Q: The target is an ABM domain-containing protein from Croceicoccus pelagius: MPLKKSNGSGEMQVIVAGWIRMEGEAAPTLLSAQGHIDAALAEKGCIAYEWAVYPGKTDTIFVFEQWETIDDLIAHLNAEPYFAMGGHLENAGIAGAEVLCHSVNKSQNIYGNDGLIAEEIFGIRTR

The starting nanobody, numbered sequentially along its chain, is: QVQLQESGGGLVQAGGSLRLTCALSERSYFIVTMGWFRQPPGKEREFVASLDLRPGTTHYTDSVKGRFTISRDNAENTLYLQMNSLKTEDTAVYYCAASFGPYLTSTSQVGYWGQGTQVTVSS

Here is the predicted structure of the unmutated complex.
Amino acid sequence: MPLKKSNGSGEMQVIVAGWIRMEGEAAPTLLSAQGHIDAALAEKGCIAYEWAVYPGKTDTIFVFEQWETIDDLIAHLNAEPYFAMGGHLENAGIAGAEVLCHSVNKSQNIYGNDGLIAEEIFGIRTR
Amino acid sequence: QVQLQESGGGLVQAGGSLRLTCALSERSYFIVTMGWFRQPPGKEREFVASLDLRPGTTHYTDSVKGRFTISRDNAENTLYLQMNSLKTEDTAVYYCAASFGPYLTSTSQVGYWGQGTQVTVSS
Repeated sequence: MPLKKSNGSGEMQVIVAGWIRMEGEAAPTLLSAQGHIDAALAEKGCIAYEWAVYPGKTDTIFVFEQWETIDDLIAHLNAEPYFAMGGHLENAGIAGAEVLCHSVNKSQNIYGNDGLIAEEIFGIRTR
Repeated sequence: QVQLQESGGGLVQAGGSLRLTCALSERSYFIVTMGWFRQPPGKEREFVASLDLRPGTTHYTDSVKGRFTISRDNAENTLYLQMNSLKTEDTAVYYCAASFGPYLTSTSQVGYWGQGTQVTVSS
């Protein structure tokens, strides 16, 4: 599925990806955060909003988000679901974090409809 | 976890000045607004002043405007309240407060509280 540069505004999609390490177990904190996650998913331009515990590192939350435009992400960063999640995490105790925003130029499926790895990824042969 | 610790309280004569300091124990990831509340004897905690950490906008309760100044030292993770022209009605326990949202004028908006420091203004 190709990403288009424009959604009518001339902006590219953005991906937010990274990790947040908690001072203790992250799973209880995420289980009680579902309302905040649901609220973020309902926001304009939210394509994906996934927060998950990494199985081999139980104090660490893996974050993956996708937004139609940078303006949609900026609106989220100033919205109640963002503030509520932030407060929820702060109350539980944050030990560290690294979360980056990435502007997306192209996207391509790794697997075709036949279930095999595509012959090329962005024009580079896989075999 | 972030903790807030106030200092600088004490006994002062009316008309005098005090500077309250609030130190954050460590980096915060989601604090948006900081401020000061106070609890006069026999009363509930009440809003005094707040500072939006970005862009730096300040707010004051009417009774302290022109006498109190809230400020912050980003390099030291320290919040200040400069209190000038103190009056006996300023006597209270003063609390540093932090909020994870853009507004801090009510106790319900506070995410972190400090331990409090006593300010006593004698006539």

Where do they meet?

A: Mainly on a helical face of the target, from Tyr82 to Asn91, and on nearby Ile94, Gly96 and Ala97. The nanobody's CDR1 and CDR3 loops converge around the target's Glu90. All structures and outcomes here are computed predictions, not measurements.

Q: What does G101K do? Gly101, in CDR3, only grazes the target's Phe83.

A: It scores above the start and becomes the parent sequence. Lys101 forms a salt bridge with the target's Glu80, which glycine cannot offer.

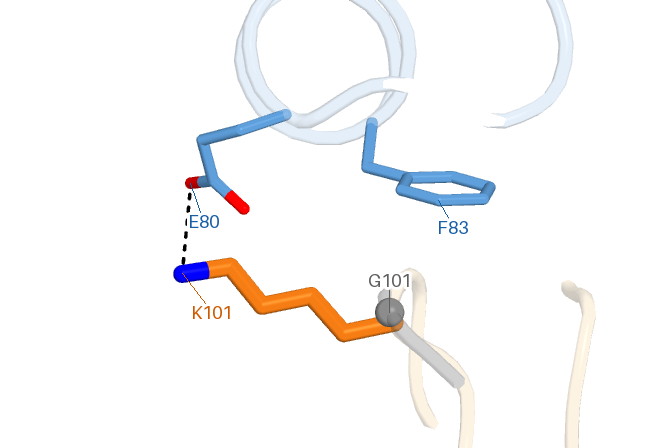
G101K beside Glu80 and Phe83, with the old side chain gray, the new one orange and target residues blue. The close-ups each come from a single predicted structure, whose polar contacts are dashed; the discussion ignores those that don't recur across predictions.

Q: And F100Y? Phe100, in CDR3, rests against the target's Gly87 and Glu90.

A: That scores far below the parent sequence. Tyr100 keeps the packing and hydrogen-bonds to the target's Asn91, but the binder's Tyr112 loses a hydrogen bond to Glu90. The added hydroxyl may disturb that arrangement.

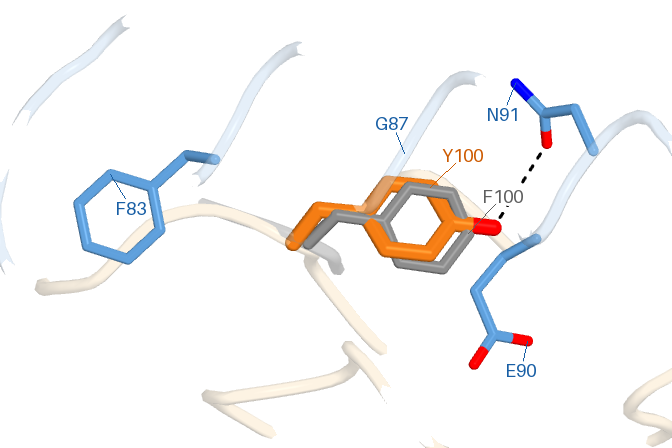
F100Y with the target's Phe83, Gly87, Glu90 and Asn91.

Q: What about F30N/I31Y/Y112F? In CDR1, Phe30 lies against the target's Tyr82, Gly86, Leu89, Glu90 and Ile94, while Ile31 brushes Glu90. Tyr112, in CDR3, packs and hydrogen-bonds with Glu90.

A: The variant falls far below the parent sequence, with no reliable placement on the target. Losing a well-packed ring and a bonding hydroxyl could both hurt, but the trial cannot separate them.

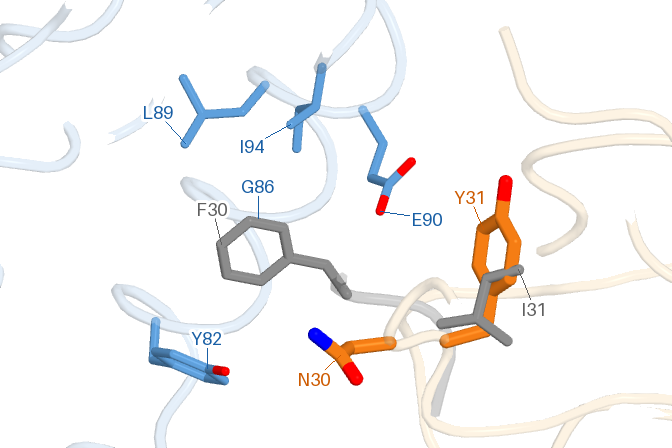
F30N/I31Y overlaid on the parent's pose, with the target's Tyr82, Gly86, Leu89, Glu90 and Ile94.

Q: How does D52N fare? Asp52, in CDR2, has no lasting target contact.

A: It scores level with the parent sequence, which stays. Asn52 makes no steady contact either, so this charge seems to matter little.

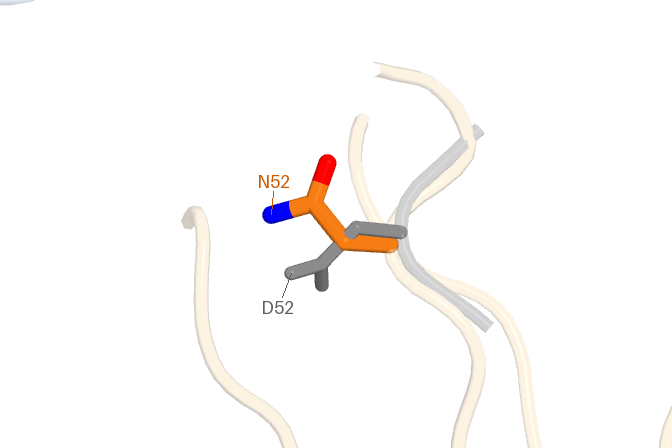
D52N, with no target residue close enough to draw.

Q: And Y103E, at a CDR3 position also lacking steady contact?

A: The score is essentially unchanged, and the mutation is not kept. Glu103 stays off the target. The Lys101 salt bridge disappears, suggesting it is not the whole of lysine's value.

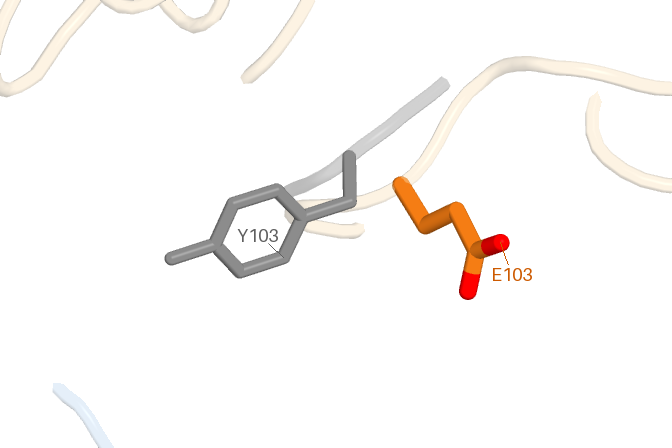
Y103E, with no target residue in range.

Q: What happens with Y29R/P102V/Y112N? Tyr29, in CDR1, covers the target's Ile94, Gly96 and Ala97, and its backbone bonds to Glu90. Pro102, in CDR3, meets Phe83, and Tyr112 holds Glu90.

A: It lands far below the parent sequence, and no dependable binding pose emerges. Three packing rings go at once, which probably spoils the fit, though none can be singled out.

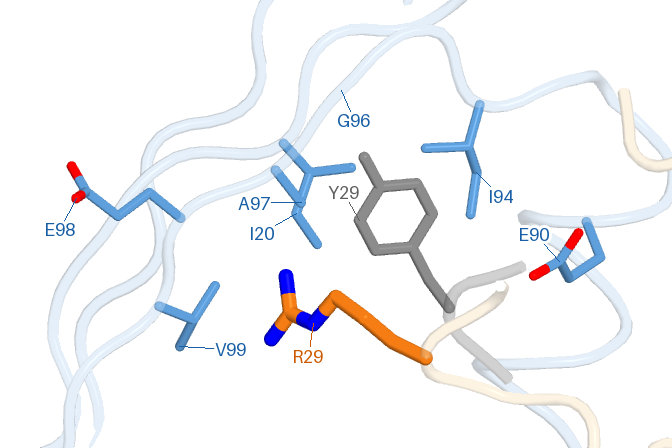
Y29R overlaid on the parent's pose, with target residues including Glu90, Ile94, Gly96 and Ala97.

Q: And F30Y/P102L/Y112N, changing the ring beside the target's Leu89, the proline on Phe83 and the tyrosine on Glu90?

A: This scores far below the parent sequence, its position on the target uncertain. A hydroxyl may suit Phe30's largely nonpolar niche poorly, but the other two mutations could equally be responsible.

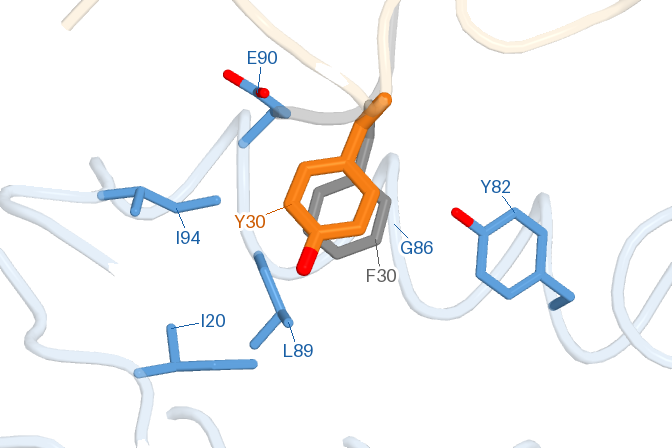
F30Y overlaid on the parent's pose, with target residues including Tyr82, Gly86, Leu89 and Ile94.

Q: What about D52N/S99A/Y103E? None of these residues, including Ser99 in CDR3, steadily touches the target.

A: Together they score above the parent sequence and are carried forward. The new residues make no steady contacts to explain it. D52N and Y103E were each neutral alone, so the gain could come from S99A or from the combination.

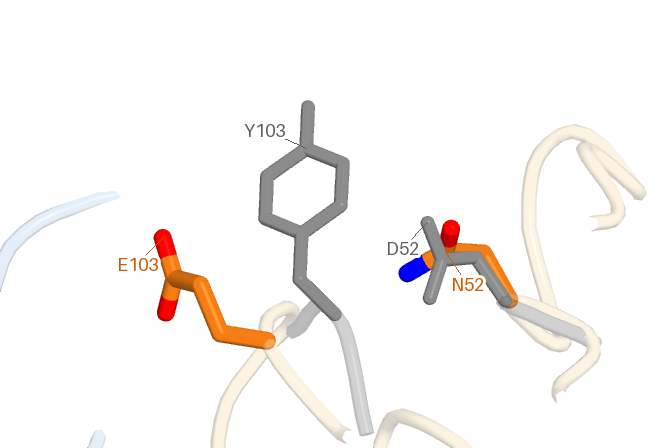
D52N/Y103E, with no target residue near enough to show.

Q: And P55D/T57S/Q109D? Pro55 and Thr57 in CDR2 and Gln109 in CDR3 all lack steady target contact.

A: The trio scores above the parent sequence and replaces it. The new residues stay off the target, but the binder's Arg54 now hydrogen-bonds to Asn78 and the backbone of Leu77, and packs against Phe83. Lys101 lies on Phe83 without its salt bridge. A shift in CDR2 may bring Arg54 into reach, though no single mutation can be credited.

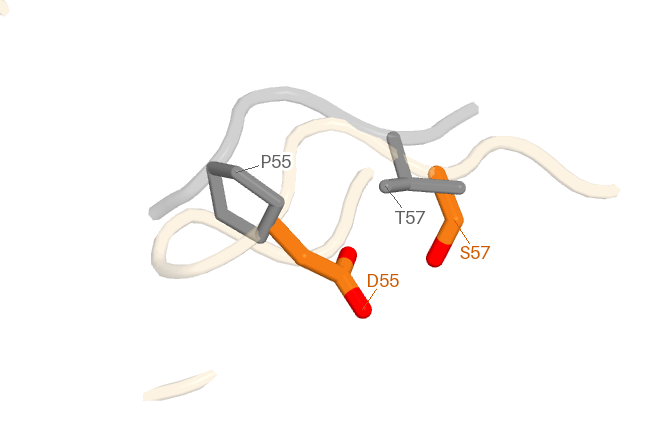
P55D/T57S, with no target residue within drawing distance.

Q: What does Y29F/R54T/F100I do? Tyr29 now also hydrogen-bonds to the target's Ala97 backbone, Arg54 has the contacts just described, and Phe100 covers Gly87 and Glu90.

A: The score drops far below the parent's, and the model cannot place the variant with confidence. Losing a hydroxyl, arginine's reach and a flat ring plausibly weakens several parts of the predicted interface together.

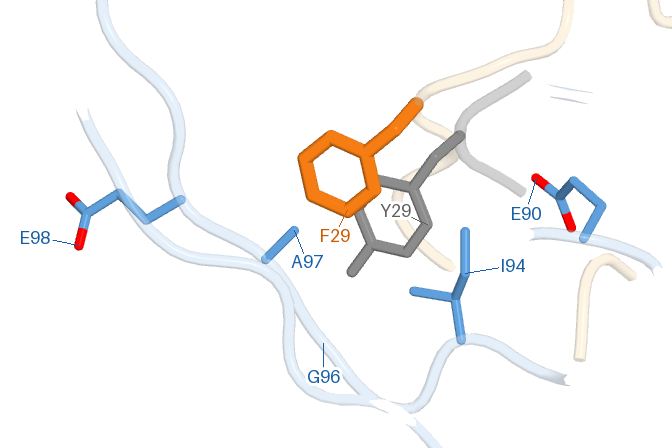
Y29F with target residues including Glu90, Ile94, Gly96 and Ala97.

Q: And K101G, with Lys101 resting on the target's Phe83?

A: The reversion scores below the parent sequence. Gly101 hardly reaches Phe83, Arg54 loses its packing there, and Tyr29 loses its bond to Ala97. Lysine's long hydrocarbon stem appears useful even without the salt bridge.

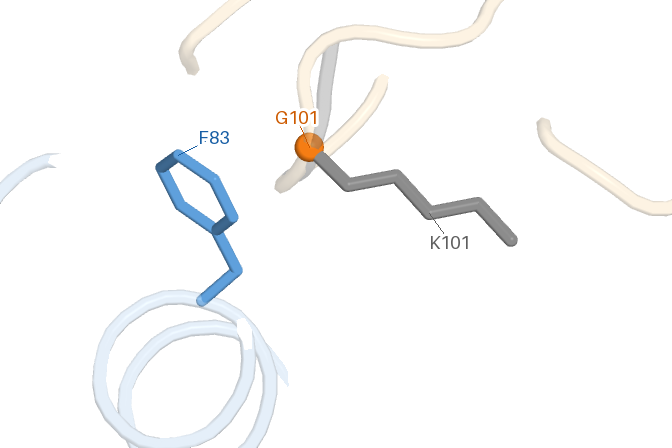
K101G beside the target's Phe83.

Q: What about F30V/R54S/F100M? The phenylalanines flank the target's Glu90, and Arg54 reaches Leu77, Asn78 and Phe83.

A: It scores far below the parent sequence and yields no trustworthy pose. Valine and methionine are nonpolar but may not replace flat rings, and serine lacks arginine's length. Their separate costs are unknown.

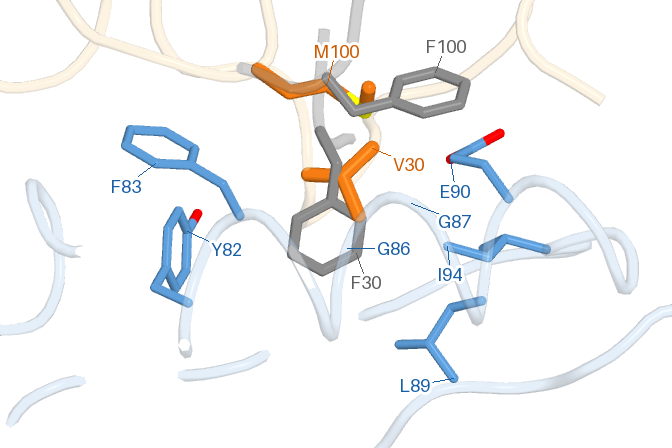
F30V/F100M with target residues including Tyr82, Gly86, Gly87, Leu89 and Glu90.

Q: How does I31H fare, where Ile31 just brushes the target's Glu90?

A: Below the parent sequence. His31 touches Glu90 just as lightly, yet the Tyr29 bond to Ala97 and the Arg54 packing on Phe83 vanish. Isoleucine may help hold CDR1 in shape.

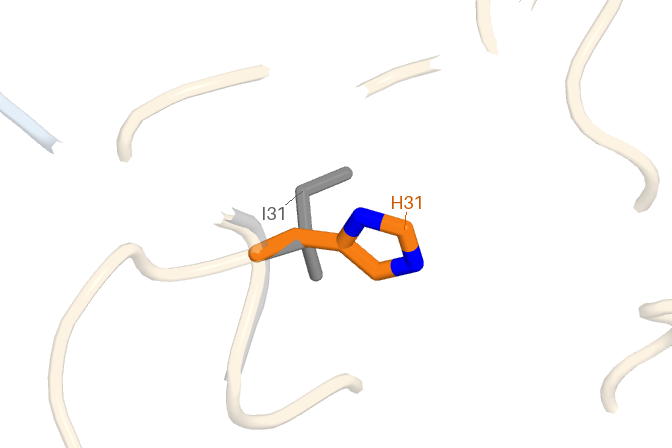
I31H, with no target residue close enough to appear.

Q: And I31L/K101G/G111D? Ile31 skims the target's Glu90, Lys101 packs on Phe83, and Gly111, in CDR3, skims Asn91.

A: The combination scores below the parent sequence. Leu31 and Gly101 make only faint contact, and Asp111 none that lasts. Tyr112 gains a hydrogen bond to Asn91, but Phe30 loses its packing on Glu90, alongside the losses seen with K101G alone. That mutation may account for much of the drop.

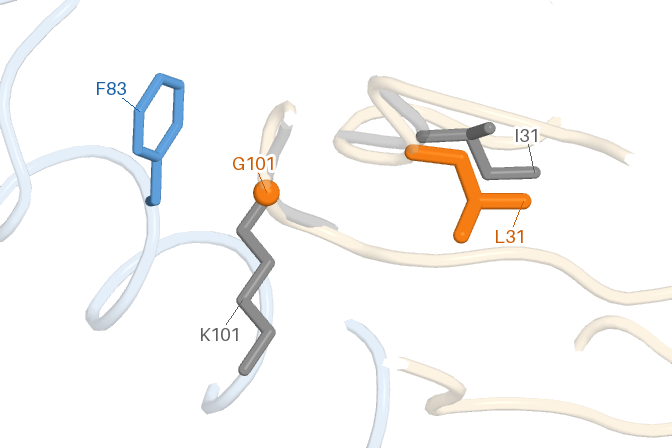
K101G/I31L with the target's Phe83.

Q: What about G111T, at that light contact with the target's Asn91?

A: This single mutation scores far below the parent sequence. Thr111 still only grazes Asn91, while Tyr112 loses its hydrogen bond to Glu90, Tyr29 its bond to Ala97, and Arg54 its packing on Phe83. Glycine may allow a backbone shape that branched threonine resists.

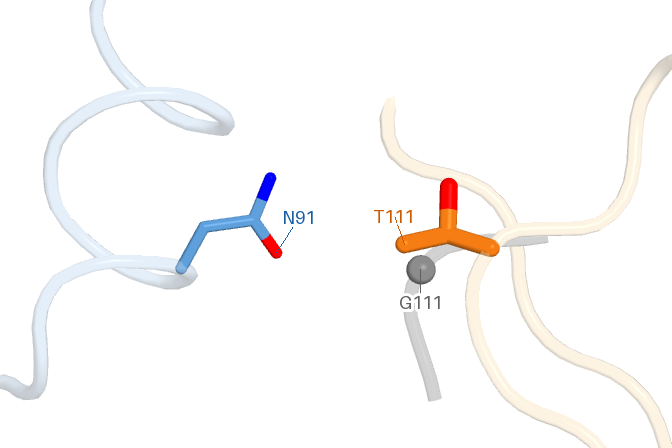
G111T beside the target's Asn91.

Q: And S28G/Y29H/Y112H? Ser28, in CDR1, and Tyr112 hydrogen-bond to the target's Glu90, while Tyr29 covers Ile94, Gly96 and Ala97.

A: These score below the parent sequence. Gly28 and His112 scarcely reach Glu90, and His29 keeps only its backbone bond to it. The binder's Gln1 gains a bond to Glu90's backbone, apparently too little to offset what the smaller residues give up.

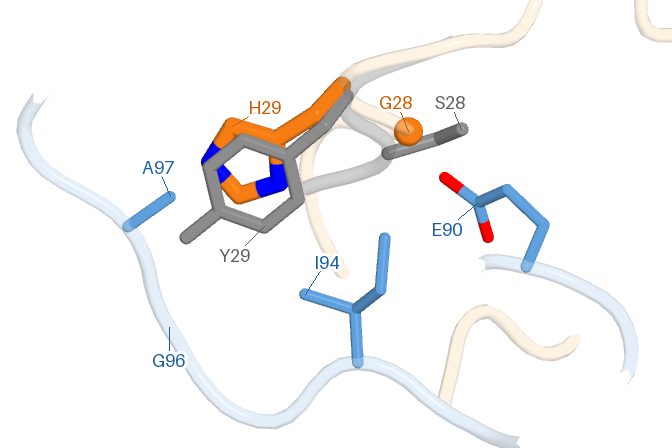
Y29H/S28G with the target's Glu90, Ile94, Gly96 and Ala97.

Q: Which design is best overall?

A: The one carrying D52N/P55D/T57S/S99A/G101K/Y103E/Q109D. It scores far above the start, with a confidently predicted interface: QVQLQESGGGLVQAGGSLRLTCALSERSYFIVTMGWFRQPPGKEREFVASLNLRDGSTHYTDSVKGRFTISRDNAENTLYLQMNSLKTEDTAVYYCAAAFKPELTSTSDVGYWGQGTQVTVSS

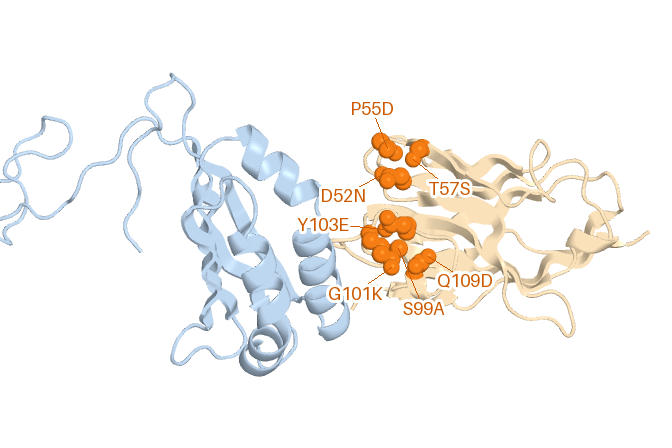
The final complex, with the target pale blue, the binder pale orange and side chains that differ from the start as orange spheres.

Q: What does this target want from a binder?

A: The predictions favor surrounding the target's Glu90 with hydrogen bonds from Ser28, Tyr112 and the backbone of Tyr29 and Phe30. They favor aromatic rings on its flatter, largely nonpolar patches: Tyr29 over Ile94, Gly96 and Ala97, Phe30 beside Gly86 and Leu89, and Phe100 over Gly87. The target's Phe83 is covered by Val32, Pro102 and the long stems of Lys101 and Arg54, whose tip supplies hydrogen bonds near Asn78.

They disfavor tyrosine at binder position 100, glycine at 101, histidine at 31 and threonine at 111. Replacing several contact residues together also scores poorly, although that leaves their individual importance uncertain. Positions off the interface tolerate more change and may help the loops present these contacts.